Ranking minibinder variants against a HicA family toxin

The target was a type II toxin-antitoxin system HicA family toxin from Alphaproteobacteria.

Target sequence: MSVASKVIVSALYKHGWERVRTEGSHWHFKKEGNPNLVTVVHPRKDNPIRYVKKLEKLSGVPLL

Starting minibinder sequence: DGGGPMNAYQAMSAIADLEDKMGDVEKEPDPDIQVRELKATLRKIEALRRRLERQGDLYPDQISMLQDLERDLRAAIRAAKRRQ

The two are predicted to dock like this:
């Protein structure tokens, strides 16, 4: 089971995260008041659930 | 290694790539190939963690993510070996 990067990115934008840097397929997000850097490989149709859970922990954004 | 120090963006990019690689390797149907690829991926994760640790205390969250991934890789190797 997997989650597409566009779903992850949409959820991050909805919850106040901004894309502050792009290096090829690596999209890097930050949010004011959160010390964590969240990185998404975009595009990718099948991000592993294990990785999505880690992104949830870093961001505090529900992604599953 | 011979590379200079990694910044946070480079570290997270490398972690994201390794997470993607593990996801791909988990789909490998041949357990002999899967065990070999999981072990190779684990070695890359360990090398990256050691590289970040040598940079000091700058990236504790990234080191923790790599430690979690190491644990997951070792479990996946055990599971793949049972299918051999």
């Amino acid at each position: 089971m997997s989650v597409a990067s566009k779903v992850i990115v949409s959820a991050l934008y909805k919850h106040g995260w901004e894309r502050v840097r792009t290096e090829g397929s690596h999209w890097h997000f930050k949010k004011e008041g959160n010390p964590n850097l969240v990185t998404v490989v975009h595009p990718r149709k099948d991000n592993p659930i294990r990785y999505v859970k880690k992104l949830e922990k870093l961001s505090g954004v529900p992604l599953l | 290694d011979g590379g200079g120090p990694m910044n946070a963006y480079q570290a997270m990019s490398a972690i994201a790539d390794l997470e993607d690689k593990m996801g791909d390797v988990e789909k490998e149907p041949d357990p002999d190939i899967q065990v070999r690829e999981l072990k190779a991926t684990l070695r890359k994760i360990e090398a990256l963690r050691r590289r970040l640790e040598r940079q000091g205390d700058l990236y504790p969250d990234q080191i923790s993510m790599l430690q979690d991934l190491e644990r997951d890789l070792r479990a996946a190797i055990r599971a793949a070996k049972r299918r051999q």

All structures and binding effects described here were computed, and confirming them would take experiments.

Round 1 made L69F in the binder's third helix, where Leu69 only grazed the target's Arg50 and Lys54. The predicted consequence was weakened binding, so the starting design remained the parent sequence, the one on which further mutations were made. Phe69 just reached Lys54, suggesting that the ring added bulk without finding a useful surface.

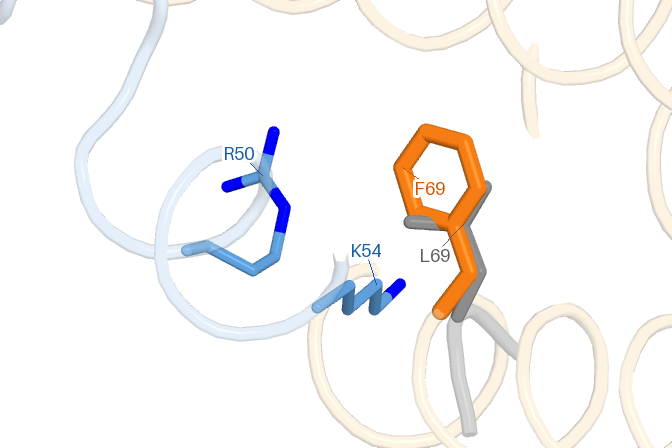
L69F beside target Arg50 and Lys54, with the old side chain in gray, the new one in orange and target residues in blue. Here and below, any dashes link polar atoms that lie close in one sampled model; the description keeps to bonds found in a majority of the models.

Round 2 tried S13E in the binder's first helix. Ser13 rested against the target's His26 and hydrogen-bonded to its His28. Introducing the mutation sharply lowered predicted affinity, and it was discarded. The variant could not be placed reliably on the target, so its contacts were unknown; a long, charged side chain may not fit beside the histidines.

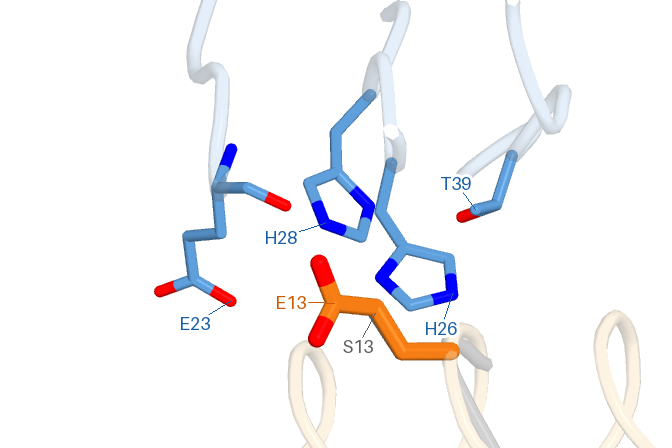
S13E laid onto the parent's pose, with target Glu23, His26, His28 and Thr39.

In round 3, E19I replaced a first-helix glutamate that lay against the target's Tyr51 and formed a salt bridge with its Lys54. Modeling suggested that the binder lost much of its affinity, and the parent sequence stood. Ile19 met target Pro48 and Tyr51, but the bridge was gone, as were contacts from binder Ala16 to Tyr51 and from binder Asp20 and Asp24 to target Arg44. Isoleucine branches close to the backbone and may have shifted how the helix sat.

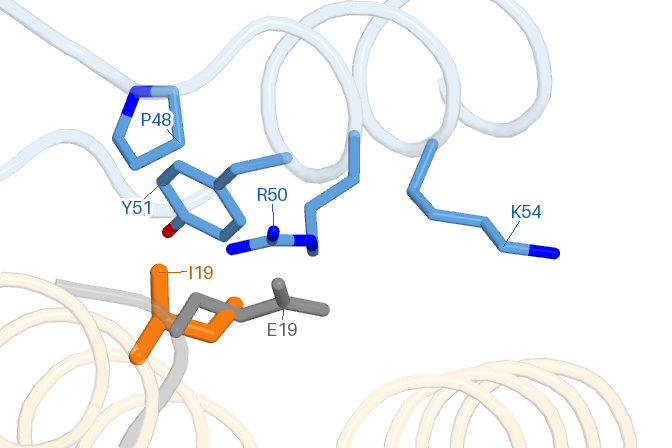
E19I with target Pro48, Arg50, Tyr51 and Lys54.

For round 4, consider D20N, at a first-helix aspartate that leaned on the target's Arg44 and formed a salt bridge with it. Predicted binding improved greatly, and the mutation entered the parent sequence. Asn20 stayed against Arg44, with a hydrogen bond replacing the bridge. A neutral amide generally costs less to withdraw from water than a carboxylate, which may have outweighed the lost charge pairing.

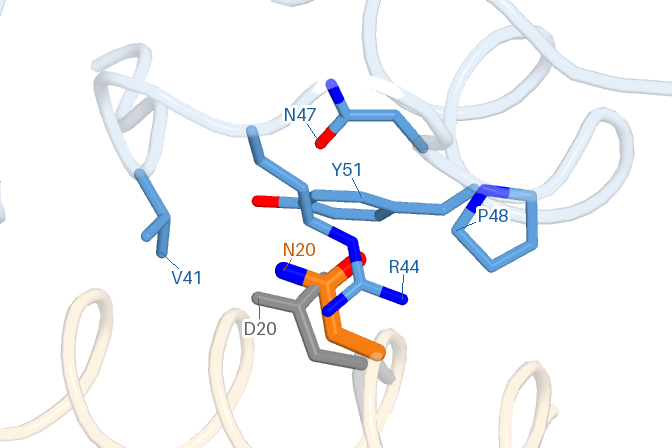
D20N among target Val41, Arg44, Asn47, Pro48 and Tyr51.

Round 5 introduced G23V in the first helix, where Gly23 made only glancing contact with the target's Pro48. The computed result was weaker binding, so glycine stayed. Val23 settled against Pro48, but other contacts rearranged, and binder Asp72 lost a salt bridge to target Arg50. Filling this space may have nudged the helices out of a better arrangement.

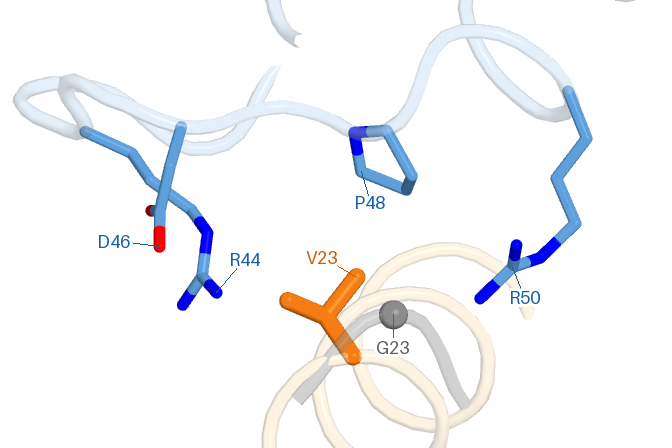
G23V with target Arg44, Asp46, Pro48 and Arg50.

Round 6 tested M22Q, changing a first-helix methionine that lay along the target's Arg50. Introducing it kept predicted affinity about the same, and the parent sequence was unchanged. Gln22 only brushed Arg50, which suggested that close packing from this position contributed little.

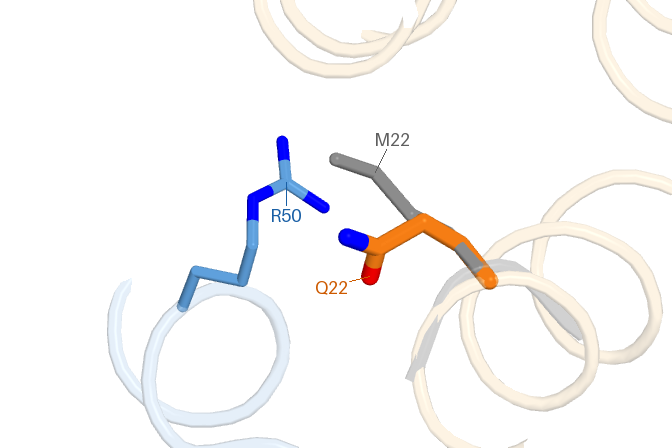
M22Q beside target Arg50.

In round 7, D24E lengthened a first-helix aspartate that formed a salt bridge with the target's Arg44 while sitting near its like-charged Asp46. Modeling indicated that the binder lost affinity, and the mutation was dropped. Glu24 kept the bridge and was no longer close to Asp46, so the contacts did not explain the loss. Holding a longer, more flexible side chain in place may have carried a cost.

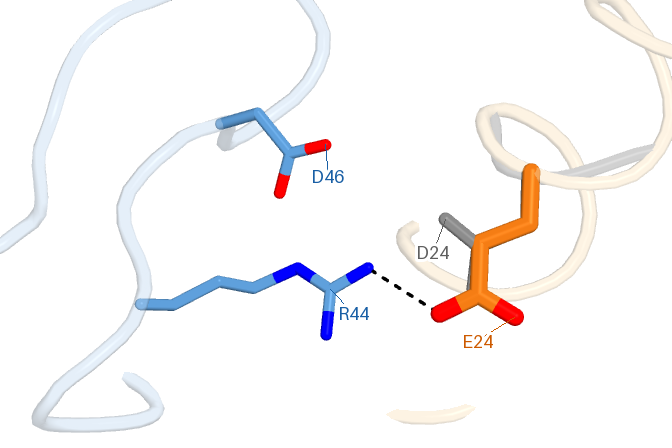
D24E with target Arg44 and Asp46.

Round 8 turned to A8R, at a first-helix alanine that lightly touched the target's Leu37. The mutation tended to leave predicted binding alone and was not adopted. Arg8 lay against Leu37 and hydrogen-bonded to the backbone of target Pro35, but it also approached target Lys30. Repulsion between the positive charges may have offset the added contacts.

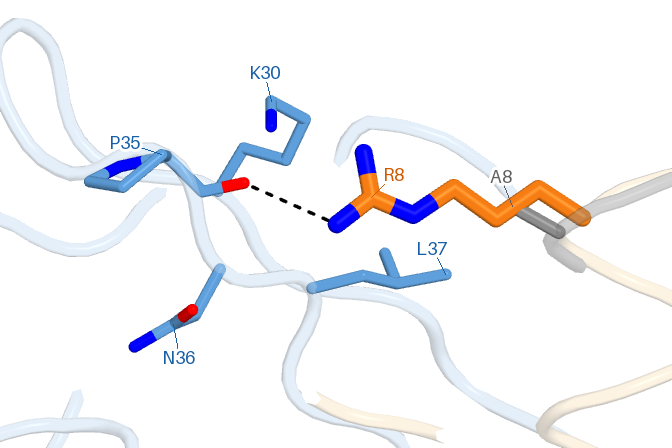
A8R near target Lys30, Pro35, Asn36 and Leu37.

Round 9 made N20Y, replacing the asparagine that rested on and hydrogen-bonded to the target's Arg44. The modeled consequence was weakened binding, and Asn20 was retained. Tyr20 touched target Val41, Arg44, Asn47, Pro48 and Tyr51, with hydrogen bonds to Asn47 and the Val41 backbone, but none to Arg44. A wider set of contacts can mislead: the large ring may have crowded a site better suited to a small amide.

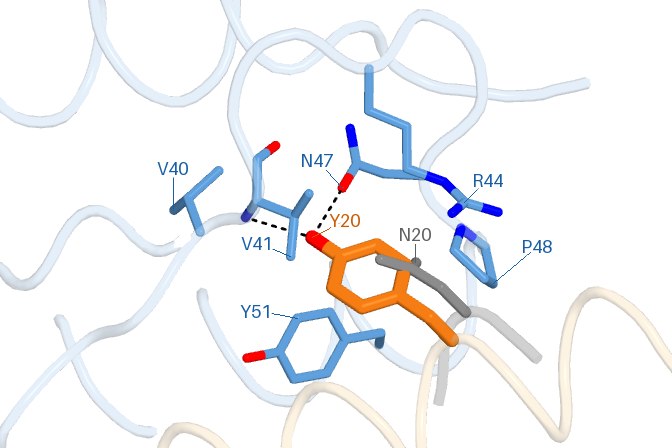
N20Y among target Val40, Val41, Arg44, Asn47, Pro48 and Tyr51.

Round 10 placed M65R in the third helix, where Met65 nestled against the target's Lys54 and Leu58. Introducing arginine greatly lowered computed affinity, so methionine stayed. Arg65 scarcely reached either residue. Binder Asp68 gained a salt bridge to Lys54, but binder Glu19 and Lys27 lost theirs to target Lys54 and Asp46, respectively. The likely problem was trading nonpolar packing for a positive charge beside a lysine.

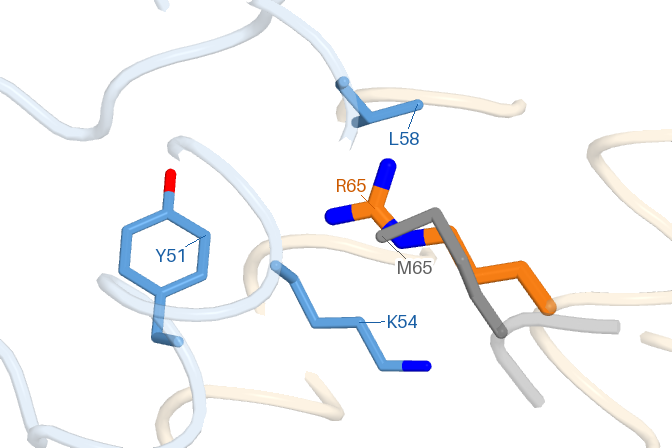
M65R with target Tyr51, Lys54 and Leu58.

In round 11, D24N removed the charge from the binder aspartate that paired with the target's Arg44 and lay near its Asp46. Modeling suggested that the binder retained its affinity, and the parent sequence was kept. Asn24 hydrogen-bonded to Arg44, so relief from repulsion may have balanced the lost salt bridge. Taken with D24E, this implied that length mattered more than charge here.

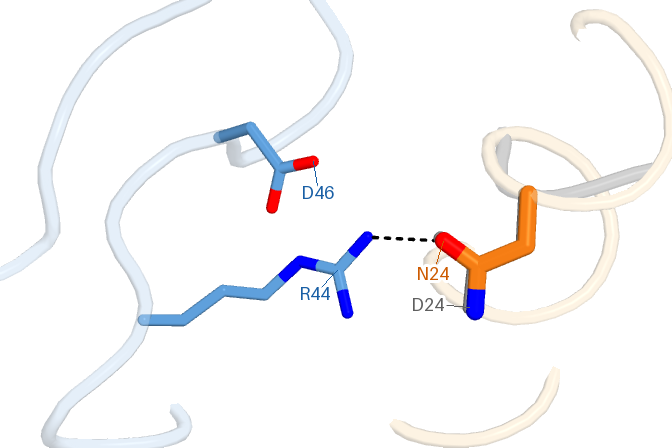
D24N with target Arg44 and Asp46.

For round 12, consider E19K, which reversed the charge of a binder residue that touched the target's Tyr51 and Lys54 and formed a salt bridge with the latter. Predicted binding became far worse, and the mutation was rejected. No dependable model of the complex emerged. A lysine here would plausibly be repelled by the target's Lys54 and nearby Arg50.

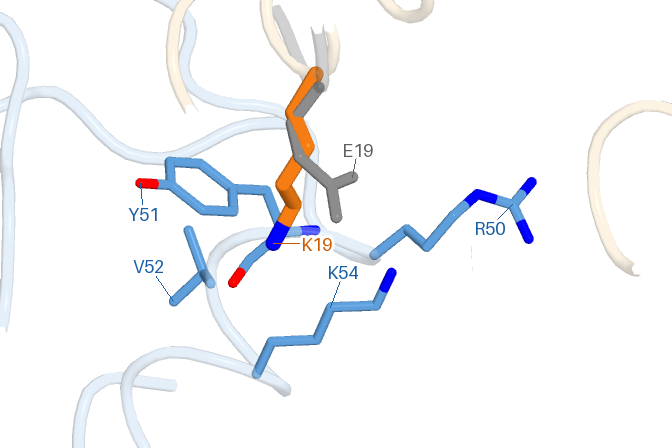
E19K laid onto the parent's pose, with target Arg50, Tyr51, Val52 and Lys54.

Round 13 tried D61V in the third helix, where Asp61 just skimmed the target's Asn36. The predicted consequence was strengthened binding, and D61V joined D20N in the parent sequence. Val61 made only faint contact with target Asn36 and Leu58, while the backbone of binder Met65 gained a hydrogen bond to target Lys54. That bond had also appeared in variants that did not improve, so a likelier reason was that a nonpolar side chain suited the surroundings of Leu58.

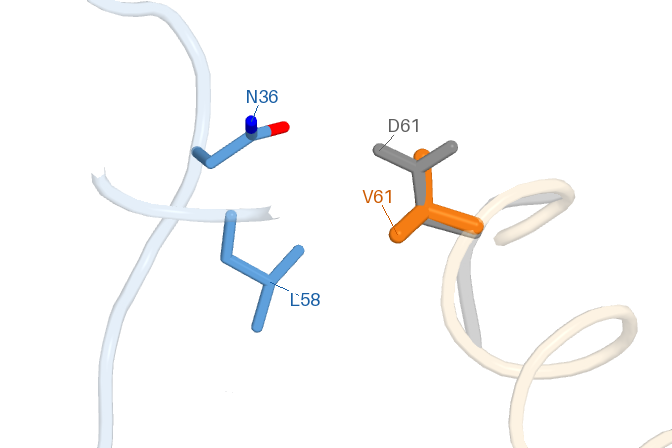
D61V with target Asn36 and Leu58.

Round 14 tested L69Y, at a binder leucine that now only brushed the target's Lys54. Introducing tyrosine lowered predicted affinity steeply, and Leu69 stayed. Tyr69 pressed against target Arg50 and Lys54, and that lysine lost its contacts with binder Glu19 and its hydrogen bond to binder Met65, pairing with binder Asp68 instead. As with L69F, an aromatic ring seemed too bulky for this position.

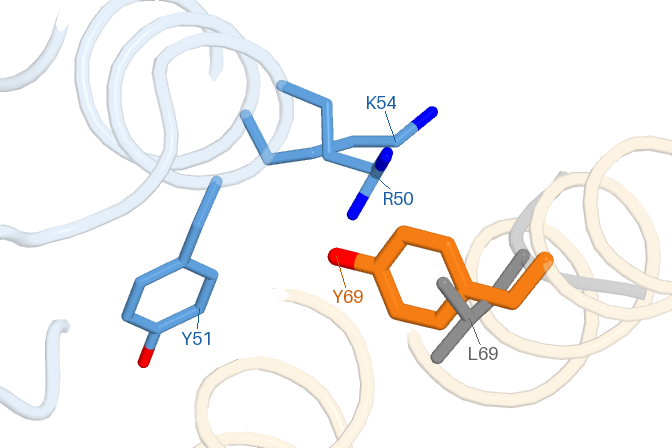
L69Y with target Arg50, Tyr51 and Lys54.

In round 15, E19F replaced the glutamate that lay against the target's Tyr51 and Lys54 and paired with the lysine's charge. Modeling suggested that the binder gained affinity, and the parent sequence became E19F+D20N+D61V. Phe19 spread across target Arg50, Tyr51 and Lys54, while binder Asp68 took up a salt bridge to Lys54. Arginine and lysine have nonpolar stems, and a flat, uncharged ring probably covered these and the tyrosine in a way that isoleucine or lysine could not, although those were tried before D61V was present.

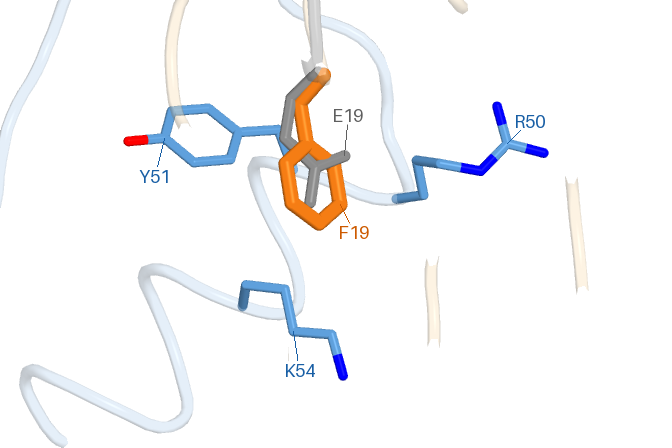
E19F with target Arg50, Tyr51 and Lys54.

Round 16 brought Y9E, at a first-helix tyrosine resting on the target's Arg21, His28 and Leu37. It tended to leave computed binding unchanged and was not carried forward. Glu9 kept those contacts and added a salt bridge to Arg21, whose benefit may have been canceled by the cost of drawing charged groups away from water.

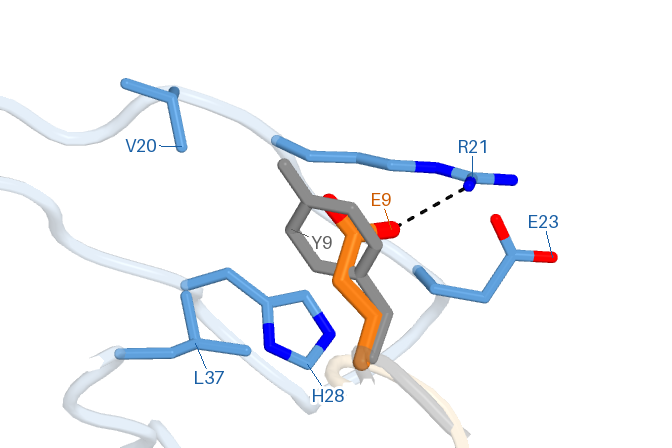
Y9E with target Val20, Arg21, Glu23, His28 and Leu37.

Round 17 made S13T, adding a methyl group to the serine that touched the target's His26 and hydrogen-bonded to its His28. The predicted consequence was preserved binding, and the parent sequence kept serine. Thr13 still met His26 but lacked the hydrogen bond. Alongside S13E, this suggested that being small and uncharged mattered more than that bond.

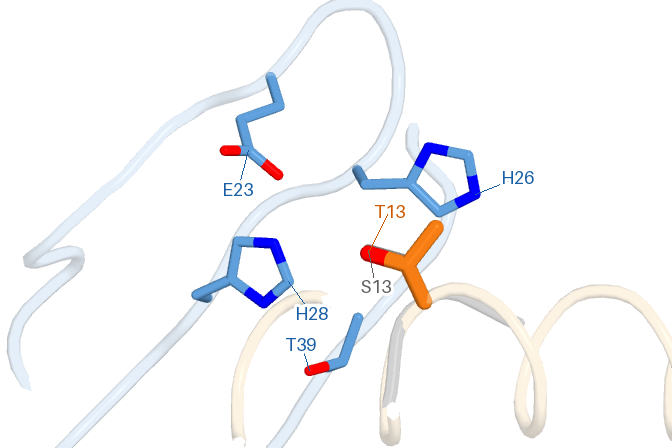
S13T with target Glu23, His26, His28 and Thr39.

Round 18 tried Y9P, removing the ring that lay on the target's Arg21, His28 and Leu37. Introducing proline kept modeled affinity about level, and the parent sequence did not change. Pro9 touched the same residues. Proline usually disrupts helices, but it was perhaps tolerated because this position lay near the start of one.

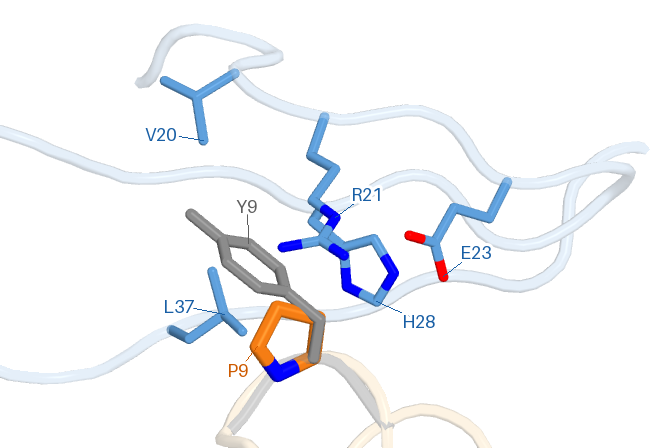
Y9P with target Val20, Arg21, Glu23, His28 and Leu37.

In round 19, Y9I put a branched aliphatic side chain in place of the same tyrosine against the target's Arg21, His28 and Leu37. Modeling suggested that the binder retained its affinity, and Tyr9 stayed. Ile9 preserved those contacts, as glutamate and proline had, so this patch appeared to have little preference among the side chains tried.

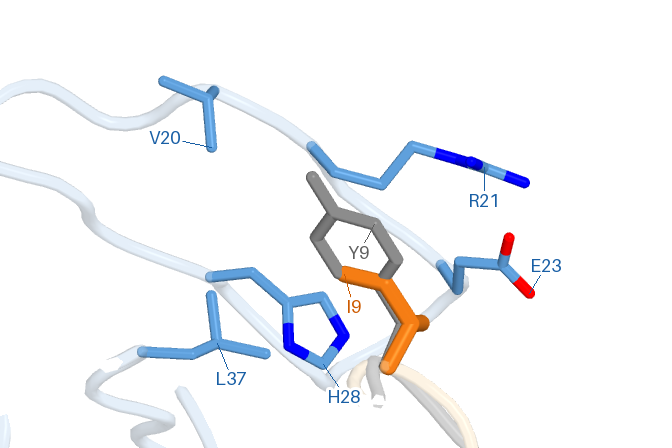
Y9I with target Val20, Arg21, Glu23, His28 and Leu37.

The best design overall was E19F+D20N+D61V. Its predicted binding was far better than that of the starting design, and its interface was modeled with confidence.

Final sequence: DGGGPMNAYQAMSAIADLFNKMGDVEKEPDPDIQVRELKATLRKIEALRRRLERQGDLYPVQISMLQDLERDLRAAIRAAKRRQ

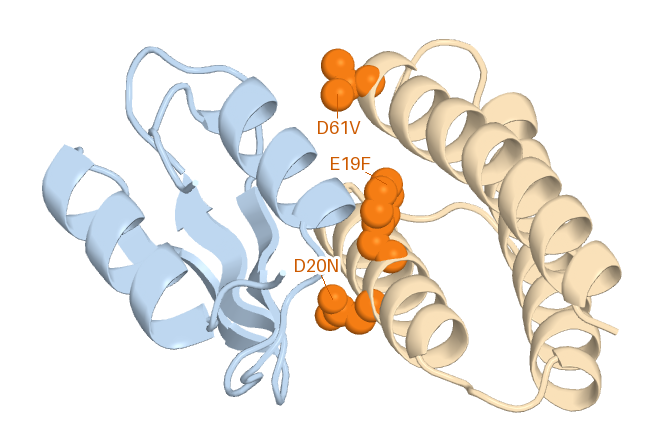
The whole final complex, with the target in pale blue, the binder in pale orange and the side chains of E19F+D20N+D61V as orange spheres.

The predictions favored a binder whose first helix carried most of the interface, supported by the third. They preferred an aromatic ring at binder position 19, lying across the target's Arg50, Tyr51 and Lys54, and a compact neutral amide at position 20 against its Arg44. Binder position 13 suited a small, uncharged residue beside the target's His26 and His28. Near target Leu58, nonpolar side chains fared best, with valine at binder position 61 and methionine at 65. Around these, binder Asp24 formed a salt bridge with target Arg44, binder Glu26 and Asp72 with target Arg50, binder Lys27 with target Asp46, and binder Asp68 with target Lys54. Of these binder residues only Asp24 was mutated, and its charge appeared dispensable.

Binder positions 8, 9 and 22 tolerated the changes tried without predicted gain. The predictions argued against positive charge at 19 or 65, isoleucine at 19, glutamate at 13 or 24, valine in place of Gly23, and aromatic bulk at 20 or 69. On this target, they favored matching each side chain's size and polarity to its site over simply adding contacts or salt bridges.